The binder, a nanobody, covers the C-terminal helix of a YokE-like PH domain-containing protein from Ureibacillus, along with a nearby strand from the start of the chain.

Target: MSLIAQHPYIKTERKVTRFEQFEIEHERIIYLYTDKVVTQYREFPIMDVMDFSYREIANQGGILYLHTLQGVYPYVVKSSPEAFITSYRAYFK

Starting nanobody: QVQLVESGGGLVQAGGSLRLSCAASGFTSSNYAVRWYRQAPGKEREWVAAIVWSDGNTYYADSVKGRFTISRDNAKNTVYLQMNSLKPEDTAVYYCNVIDSGSGSSYDEYWGQGTQVTVSA

The predicted pose of the binder on its target:
């Protein structure tokens, strides 16, 4: 298996204490390998991956969607994933 | 309108080299990849190499890795396939192909008409 591409995404954790509520952003990486897609808590066999899509919400940021046989998984991104998506399509489409 | 024009095919002896060119025009963004495919008589079309335009990353099929190099000239909107150490089994029609992702929501695919490469023993 070989790494084809990767892209950072944001995982937000909401922390609640007796005095305040606040959000912490964690940077995570989605990895595209020849045989799978890997995220923090999930692996998707490449045969289950149908495509990726992207909805821009702010300039240079938005939501990367992973379309699989099991459903659609959203990943908040702060930079355009166009190279990541194009690498997937160049290799598998 | 997107247009792809291949050139550079020909007849060469085994061990020789050729450089194919694919001139591409009509794209509205840099969010695309250029690929080379080939099809030998009686065989299915097979992927050979790819370059992602925005970042320049390249990918190769195992059968050509180390012998073929895909590259680009941004000023000319042209992609090259340098084919070295050619073998008779490389004989095929070579097609330029583009996957254009546009905004990333869907994609379009475009094919050139192909250029013949013949490698004699």
């Amino acid at each position: 298996m070989s790494l084809i591409a990767q892209h950072p995404y944001i995982k937000t954790e909401r922390k609640v204490t007796r005095f305040e509520q606040f959000e912490i952003e964690h940077e995570r990486i989605i990895y595209l390998y020849t045989d799978k897609v890997v995220t923090q808590y999930r692996e998707f066999p490449i045969m289950d991956v149908m495509d990726f899509s992207y909805r821009e919400i702010a300039n240079q940021g938005g939501i990367l969607y992973l379309h699989t046989l099991q459903g659609v998984y959203p990943y908040v991104v702060k930079s355009s994933p166009e190279a990541f998506i194009t690498s997937y399509r160049a290799y598998f489409k | 309108q997107v247009q792809l024009v291949e050139s550079g095919g020909g007849l060469v002896q085994a061990g020789g080299s050729l450089r194919l060119s694919c001139a591409a025009s009509g794209f509205t963004s840099s969010n695309y990849a250029v690929r080379w495919y080939r099809q030998a008589p009686g065989k299915e079309r097979e992927w050979v190499a790819a370059i992602v335009w925005s970042d320049g990353n390249t990918y190769y099929a195992d059968s050509v890795k180390g012998r073929f190099t895909i590259s680009r000239d941004n000023a000319k909107n042209t992609v090259y396939l340098q084919m070295n150490s050619l073998k008779p089994e490389d004989t095929a029609v070579y097609y330029c192909n583009v996957i254009d992702s546009g905004s990333g929501s869907s994609y379009d695919e475009y094919w050139g008409q192909g250029t013949q490469v013949t490698v004699s023993a």

The structures and binding effects described here, however plausible, are computed and not measured. Numbering is sequential along each chain, with no antibody scheme. Every mutation is in the binder, and each mutant is made from and compared with the template, the best design so far.

At the start, CDR1 meets the target's helix from E82 to the terminal K93, CDR2 bridges the helix and the target's I4, and CDR3 gathers around the target's R89. The framework's W47 rests against the target's Y91.

The predicted binding outcome for S101->T + G104->A is a large loss. In the template, S101 hydrogen-bonds to the target's T86 and R89, while the backbone of G104 bonds to the target's Y54 and R89. The mutant cannot be placed reliably. Each mutation adds a methyl group, which may crowd a closely fitted CDR3 loop.

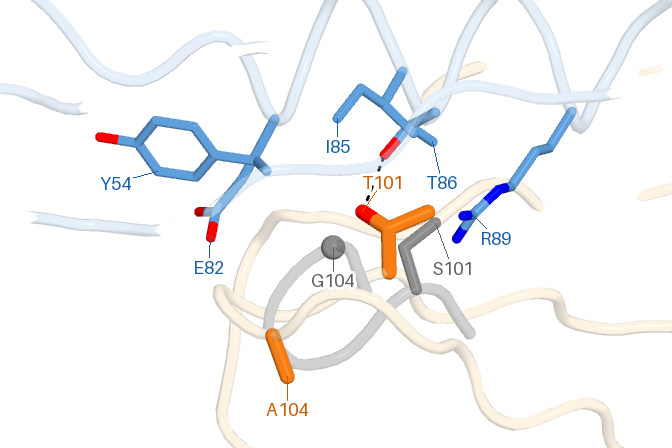
S101->T + G104->A near the target's Y54, T86 and R89, with old side chains gray, new ones orange and target residues blue. Dashes in these pictures mark polar contacts in a single prediction; the discussion ignores those that don't recur across predictions.

Flag on D55->Y + S103->A: a large predicted drop in affinity. D55 only grazes the target's A83, and S103 the target's Y54. The mutant has no dependable binding geometry, and such faint original contacts do not explain why.

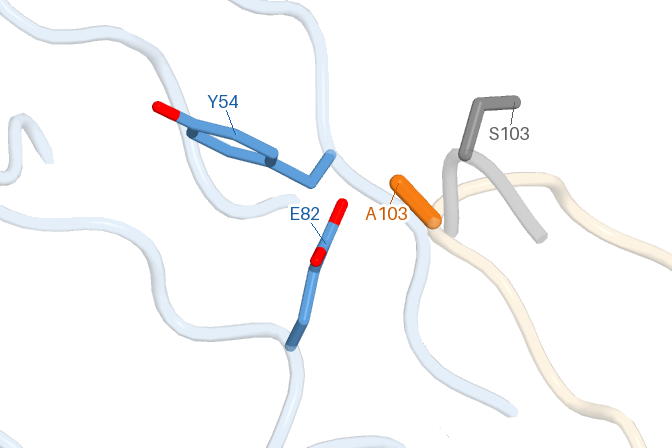
S103->A beside the target's Y54 and E82.

V52->L + S101->Q: a much worse binder, by prediction. V52 sits against the target's T86 and S87, next to the hydrogen bonds S101 makes to T86 and R89. Both replacements are longer, and the mutant finds no convincing position. The helix face may leave little room for extra reach.

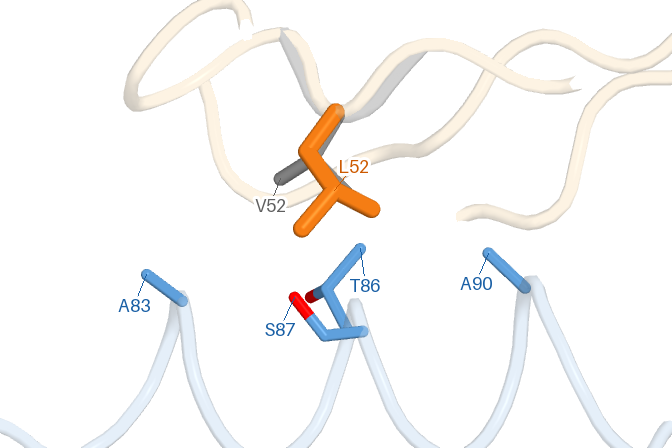
V52->L, laid onto the template's pose, with the target's A83, T86, S87 and A90.

The complex between the target and the Y59->E + G104->A mutant is expected to hold less tightly than the template's. Y59 lies against the target's I4 and Y91 and hydrogen-bonds to S87 and the I4 backbone. Glutamate would bring a charge to this largely hydrophobic patch, but the placement is uncertain, and losing glycine at 104 could also be responsible.

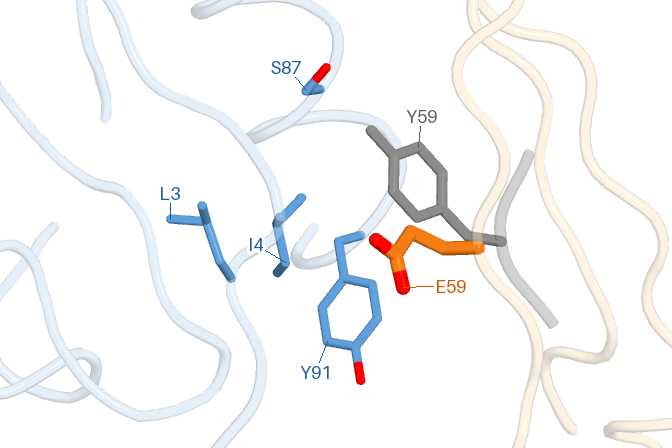
Y59->E among the target's L3, I4, S87 and Y91.

Against the template, the R35->K + I99->F mutant loses heavily on predicted affinity. R35 hydrogen-bonds to the target's backbone at R89, A90 and K93, where the helix ends, and I99 leans on R89 and K93. No reliable complex emerges. Lysine keeps the charge but probably cannot match arginine's spread of donors, and phenylalanine may be too bulky.

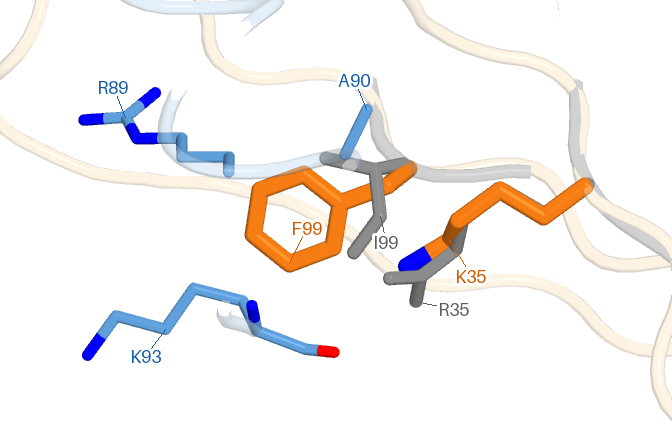
R35->K + I99->F, laid onto the template's pose, by the target's R89, A90 and K93.

In terms of modelled binding, S54->L + S106->G is an improvement over the template. The binder's S54 merely brushes the target's A83, whereas leucine settles against both E82 and A83. G106 keeps the backbone hydrogen bond that serine makes to the target's R89. Covering the start of the helix with a nonpolar side chain is the likelier benefit, though the mutations are not separated. Both carry forward into the new template.

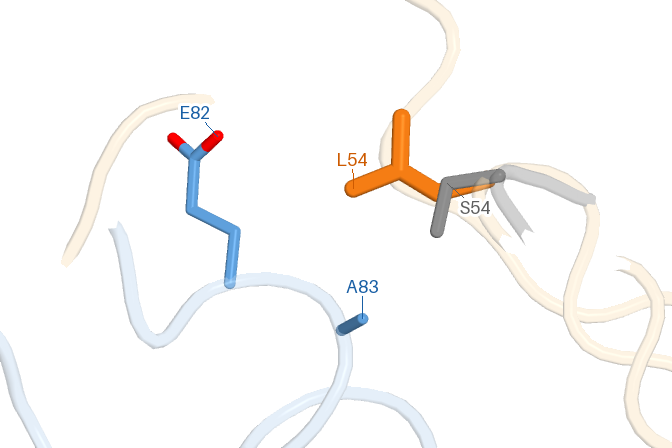
S54->L beside the target's E82 and A83.

For R35->Y + D55->N, the computed outcome is a large loss. Tyrosine removes the charge and most of the donors that R35 offers the target's helix end, and asparagine neutralizes D55, which now lies against the target's A83. The mutant lacks a trustworthy pose. Arginine's loss is the more obvious suspect, but either mutation could contribute.

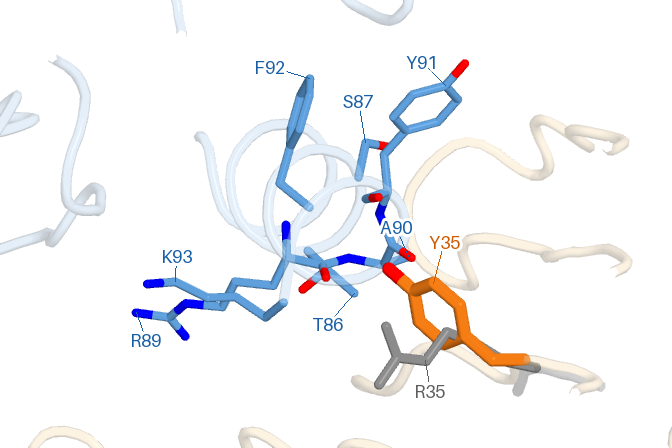
R35->Y, laid onto the template's pose, near the target's R89, A90, Y91 and K93.

Flag on Y32->Q + D55->Y: predicted affinity falls sharply. Y32 has only a glancing contact with the target's T86, and D55 rests on A83. Where the mutant sits is unresolved. The ring at 32 may support CDR1, or tyrosine may fit poorly at 55, but the contacts settle neither possibility.

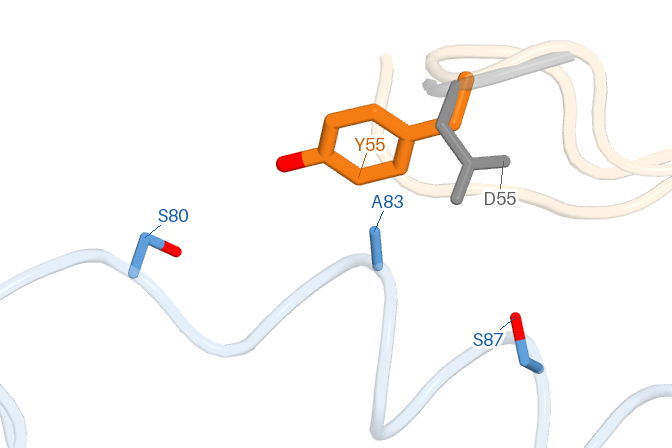
D55->Y, laid onto the template's pose, with the target's S80, A83 and S87.

L54->F + D55->N: a far weaker binder in the model. The binder's L54 covers the target's E82 and A83, with D55 alongside on A83, and the mutant cannot be positioned with confidence. A rigid ring may fit less well than leucine. However, every mutant replacing D55 has lost, so the aspartate may matter more than its modest contact suggests.

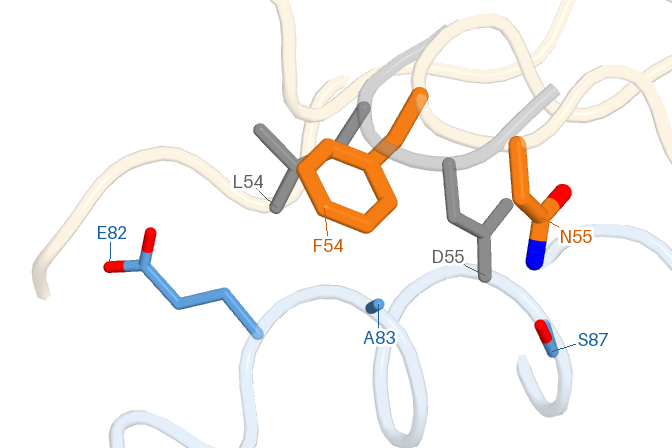
L54->F + D55->N near the target's E82, A83 and S87.

The N31->H + I99->L mutant is predicted to bind the target much less tightly than the template does. N31 touches the target's E82 and hydrogen-bonds to T86, while I99 meets R89 and K93. No firm pose results. Histidine may misplace the hydrogen bond, and leucine branches differently from isoleucine, so shape may matter even where polarity is conserved.

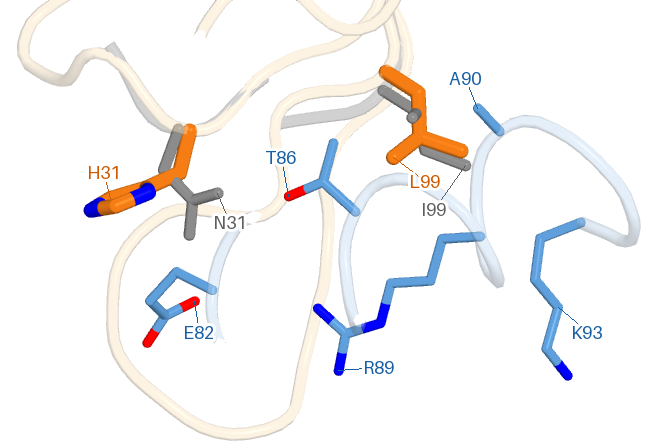
N31->H + I99->L along the target's E82, T86, R89, A90 and K93.

Against the template, L54->S + S103->L loses on computed affinity. Serine at 54 gives up the target's E82 and only skims A83. L103, replacing a serine that scarcely reaches E82, lies against the target's Y54 and E82 and forms a backbone hydrogen bond with that tyrosine. The binder's S101 also gains packing against T86, and G102 a backbone bond to R89. These additions apparently fail to make up for the missing L54.

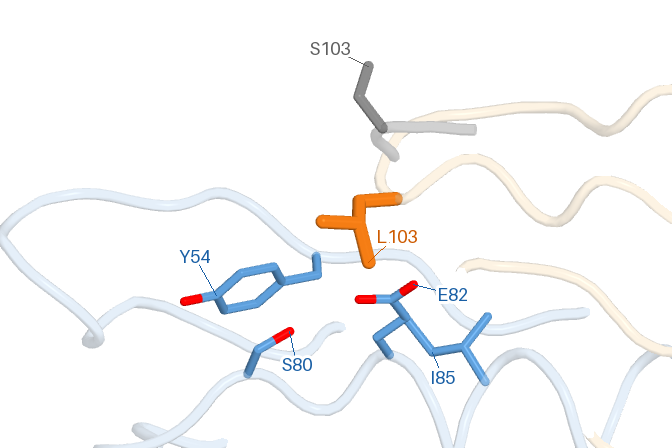
S103->L among the target's Y54, S80, E82 and I85.

For predicted binding, Y32->F + Y59->L is a large improvement over the template. F32 grazes the target's T86 just as tyrosine does. L59 keeps the contacts with the target's I4 and Y91 but drops the hydrogen bonds to S87 and the I4 backbone, which the binder's N57 takes over. Contact with the target's A90 passes from the binder's A33 to I99. The smaller leucine plausibly lets N57 approach while still covering the hydrophobic patch, though F32 may share the credit. This mutant becomes the template.

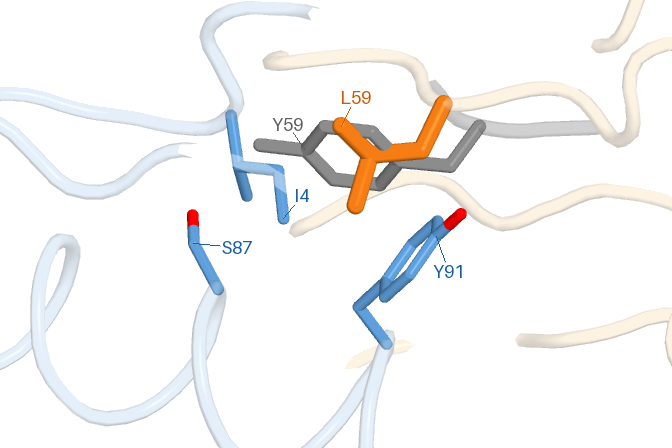
Y59->L beside the target's I4, S87 and Y91.

The modelled outcome for L59->W + Y107->D is a large loss. The binder adopts a different pose, with W59 leaving the target's I4 and Y91 to lie against Y65, H67 and V72 and hydrogen-bond to H67. D107 makes no consistent contact, whereas Y107 rests against the target's R89 and K93. Aspartate's charge might seem suited to those basic residues, but the ring's broad surface may be more useful. Tryptophan may also be too large for the original site.

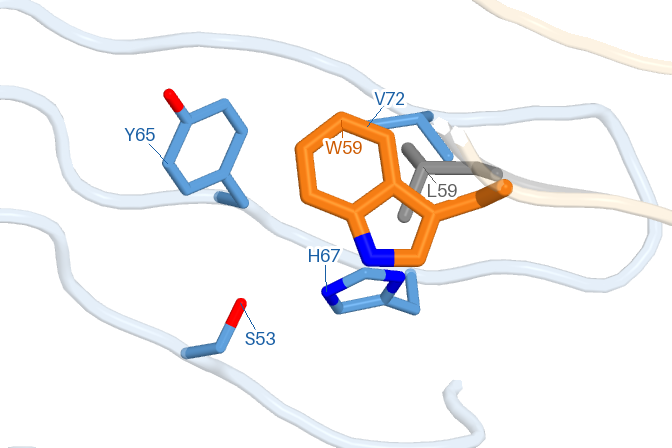
L59->W, with the old binder laid onto the new pose, near the target's S53, Y65, H67 and V72.

Flag on V52->I + S101->T: a steep fall in expected affinity. I52 adds the target's A83 to valine's contacts with T86 and S87. T101 still hydrogen-bonds to T86 and presses against T86 and R89, but loses serine's bond to R89. The bonds from the binder's N57 to S87 and from its S105 backbone to R89 also vanish. The extra bulk seems to buy contact at the expense of polar geometry.

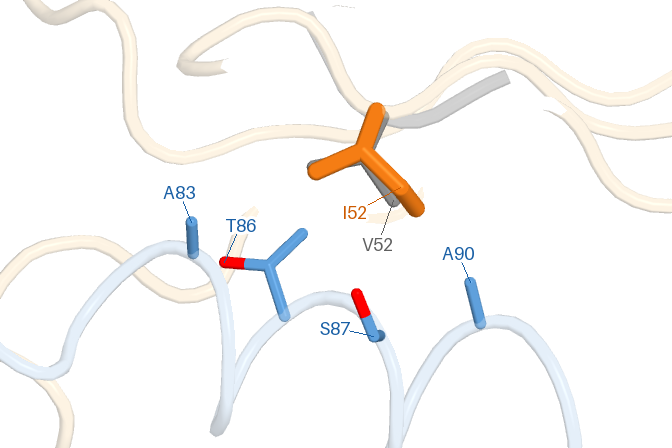
V52->I against the target's A83, T86, S87 and A90.

I99->R + G106->D: a much poorer binder, as computed. I99 lies against the target's R89 and A90, and the G106 backbone bonds to R89. The mutant has no credible placement. Arginine would put a positive charge beside the target's R89 and K93, while aspartate might disturb the loop's backbone.

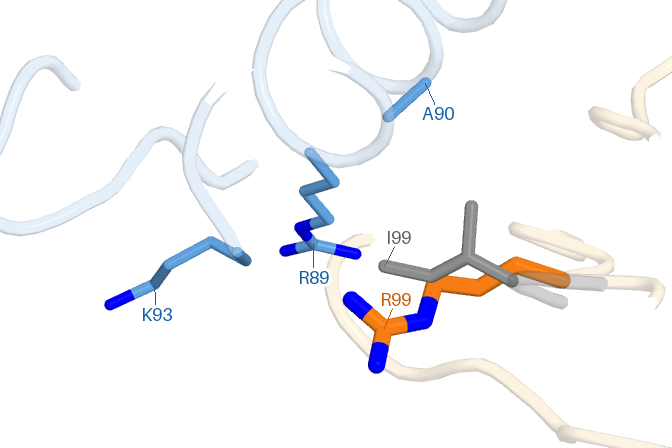
I99->R near the target's R89, A90 and K93.

The complex with the L54->S + S101->G mutant is modelled as far weaker than the template's. Serine at 54 again retains only a light touch on the target's A83. G101 has no hydroxyl to bond to T86 and R89, and hardly reaches R89. The binder also loses the N57 bond to S87, the S105 backbone bond to R89 and the I99 contact with A90. Trimming both side chains appears to loosen the wider interface.

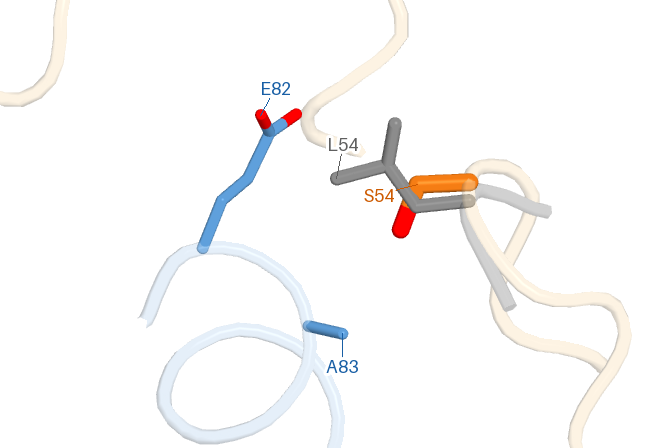
L54->S beside the target's E82 and A83.

The best design overall carries Y32->F + S54->L + Y59->L + S106->G. It is predicted to bind far better than the starting nanobody, with moderate confidence in its interface.

Final nanobody: QVQLVESGGGLVQAGGSLRLSCAASGFTSSNFAVRWYRQAPGKEREWVAAIVWLDGNTLYADSVKGRFTISRDNAKNTVYLQMNSLKPEDTAVYYCNVIDSGSGSGYDEYWGQGTQVTVSA

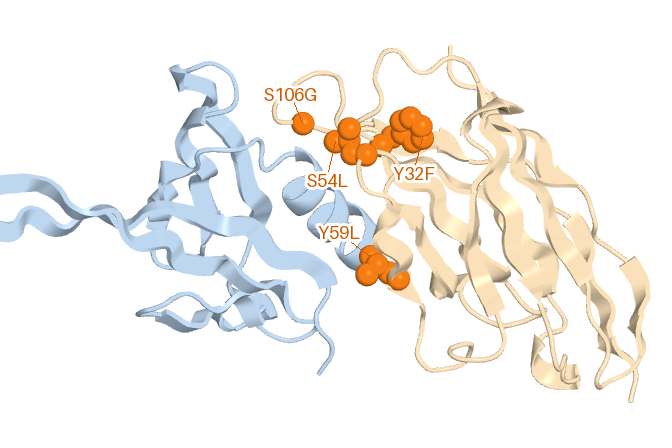
The final complex, with the target pale blue, the binder pale orange and the side chains that differ from the start as orange spheres.

The predictions favor a binder that follows the target's helix closely, with moderately sized nonpolar side chains at either side. Leucine at binder position 54 covers the target's E82 and A83, with D55 alongside. Leucine at 59 covers the target's I4 and Y91, joined on Y91 by W47, while N57 supplies hydrogen bonds to S87 and the I4 backbone. Phenylalanine at 32 belongs to the favored combination, though its role is unclear.

Along the helix, the preference is for compact side chains: V52 against the target's T86 and S87, N31 bonding to T86, and S101 bonding to T86 and R89. At the helix end, the models favor R35 for the target's backbone, and I99 and Y107 for nonpolar contact around R89. The CDR3 backbone at S105 and G106 also bonds to R89, and glycine at 104 is worth keeping.

The predictions discourage enlarging binder positions 52 or 101, removing the hydroxyl at 101, replacing R35, D55 or I99, returning 54 to serine, and placing a charge or tryptophan at 59. Because every mutant changes a pair of residues, these are inferences about individual positions. Added contact alone does not earn better predicted binding, especially when hydrogen bonds to the target's S87 and R89 are lost.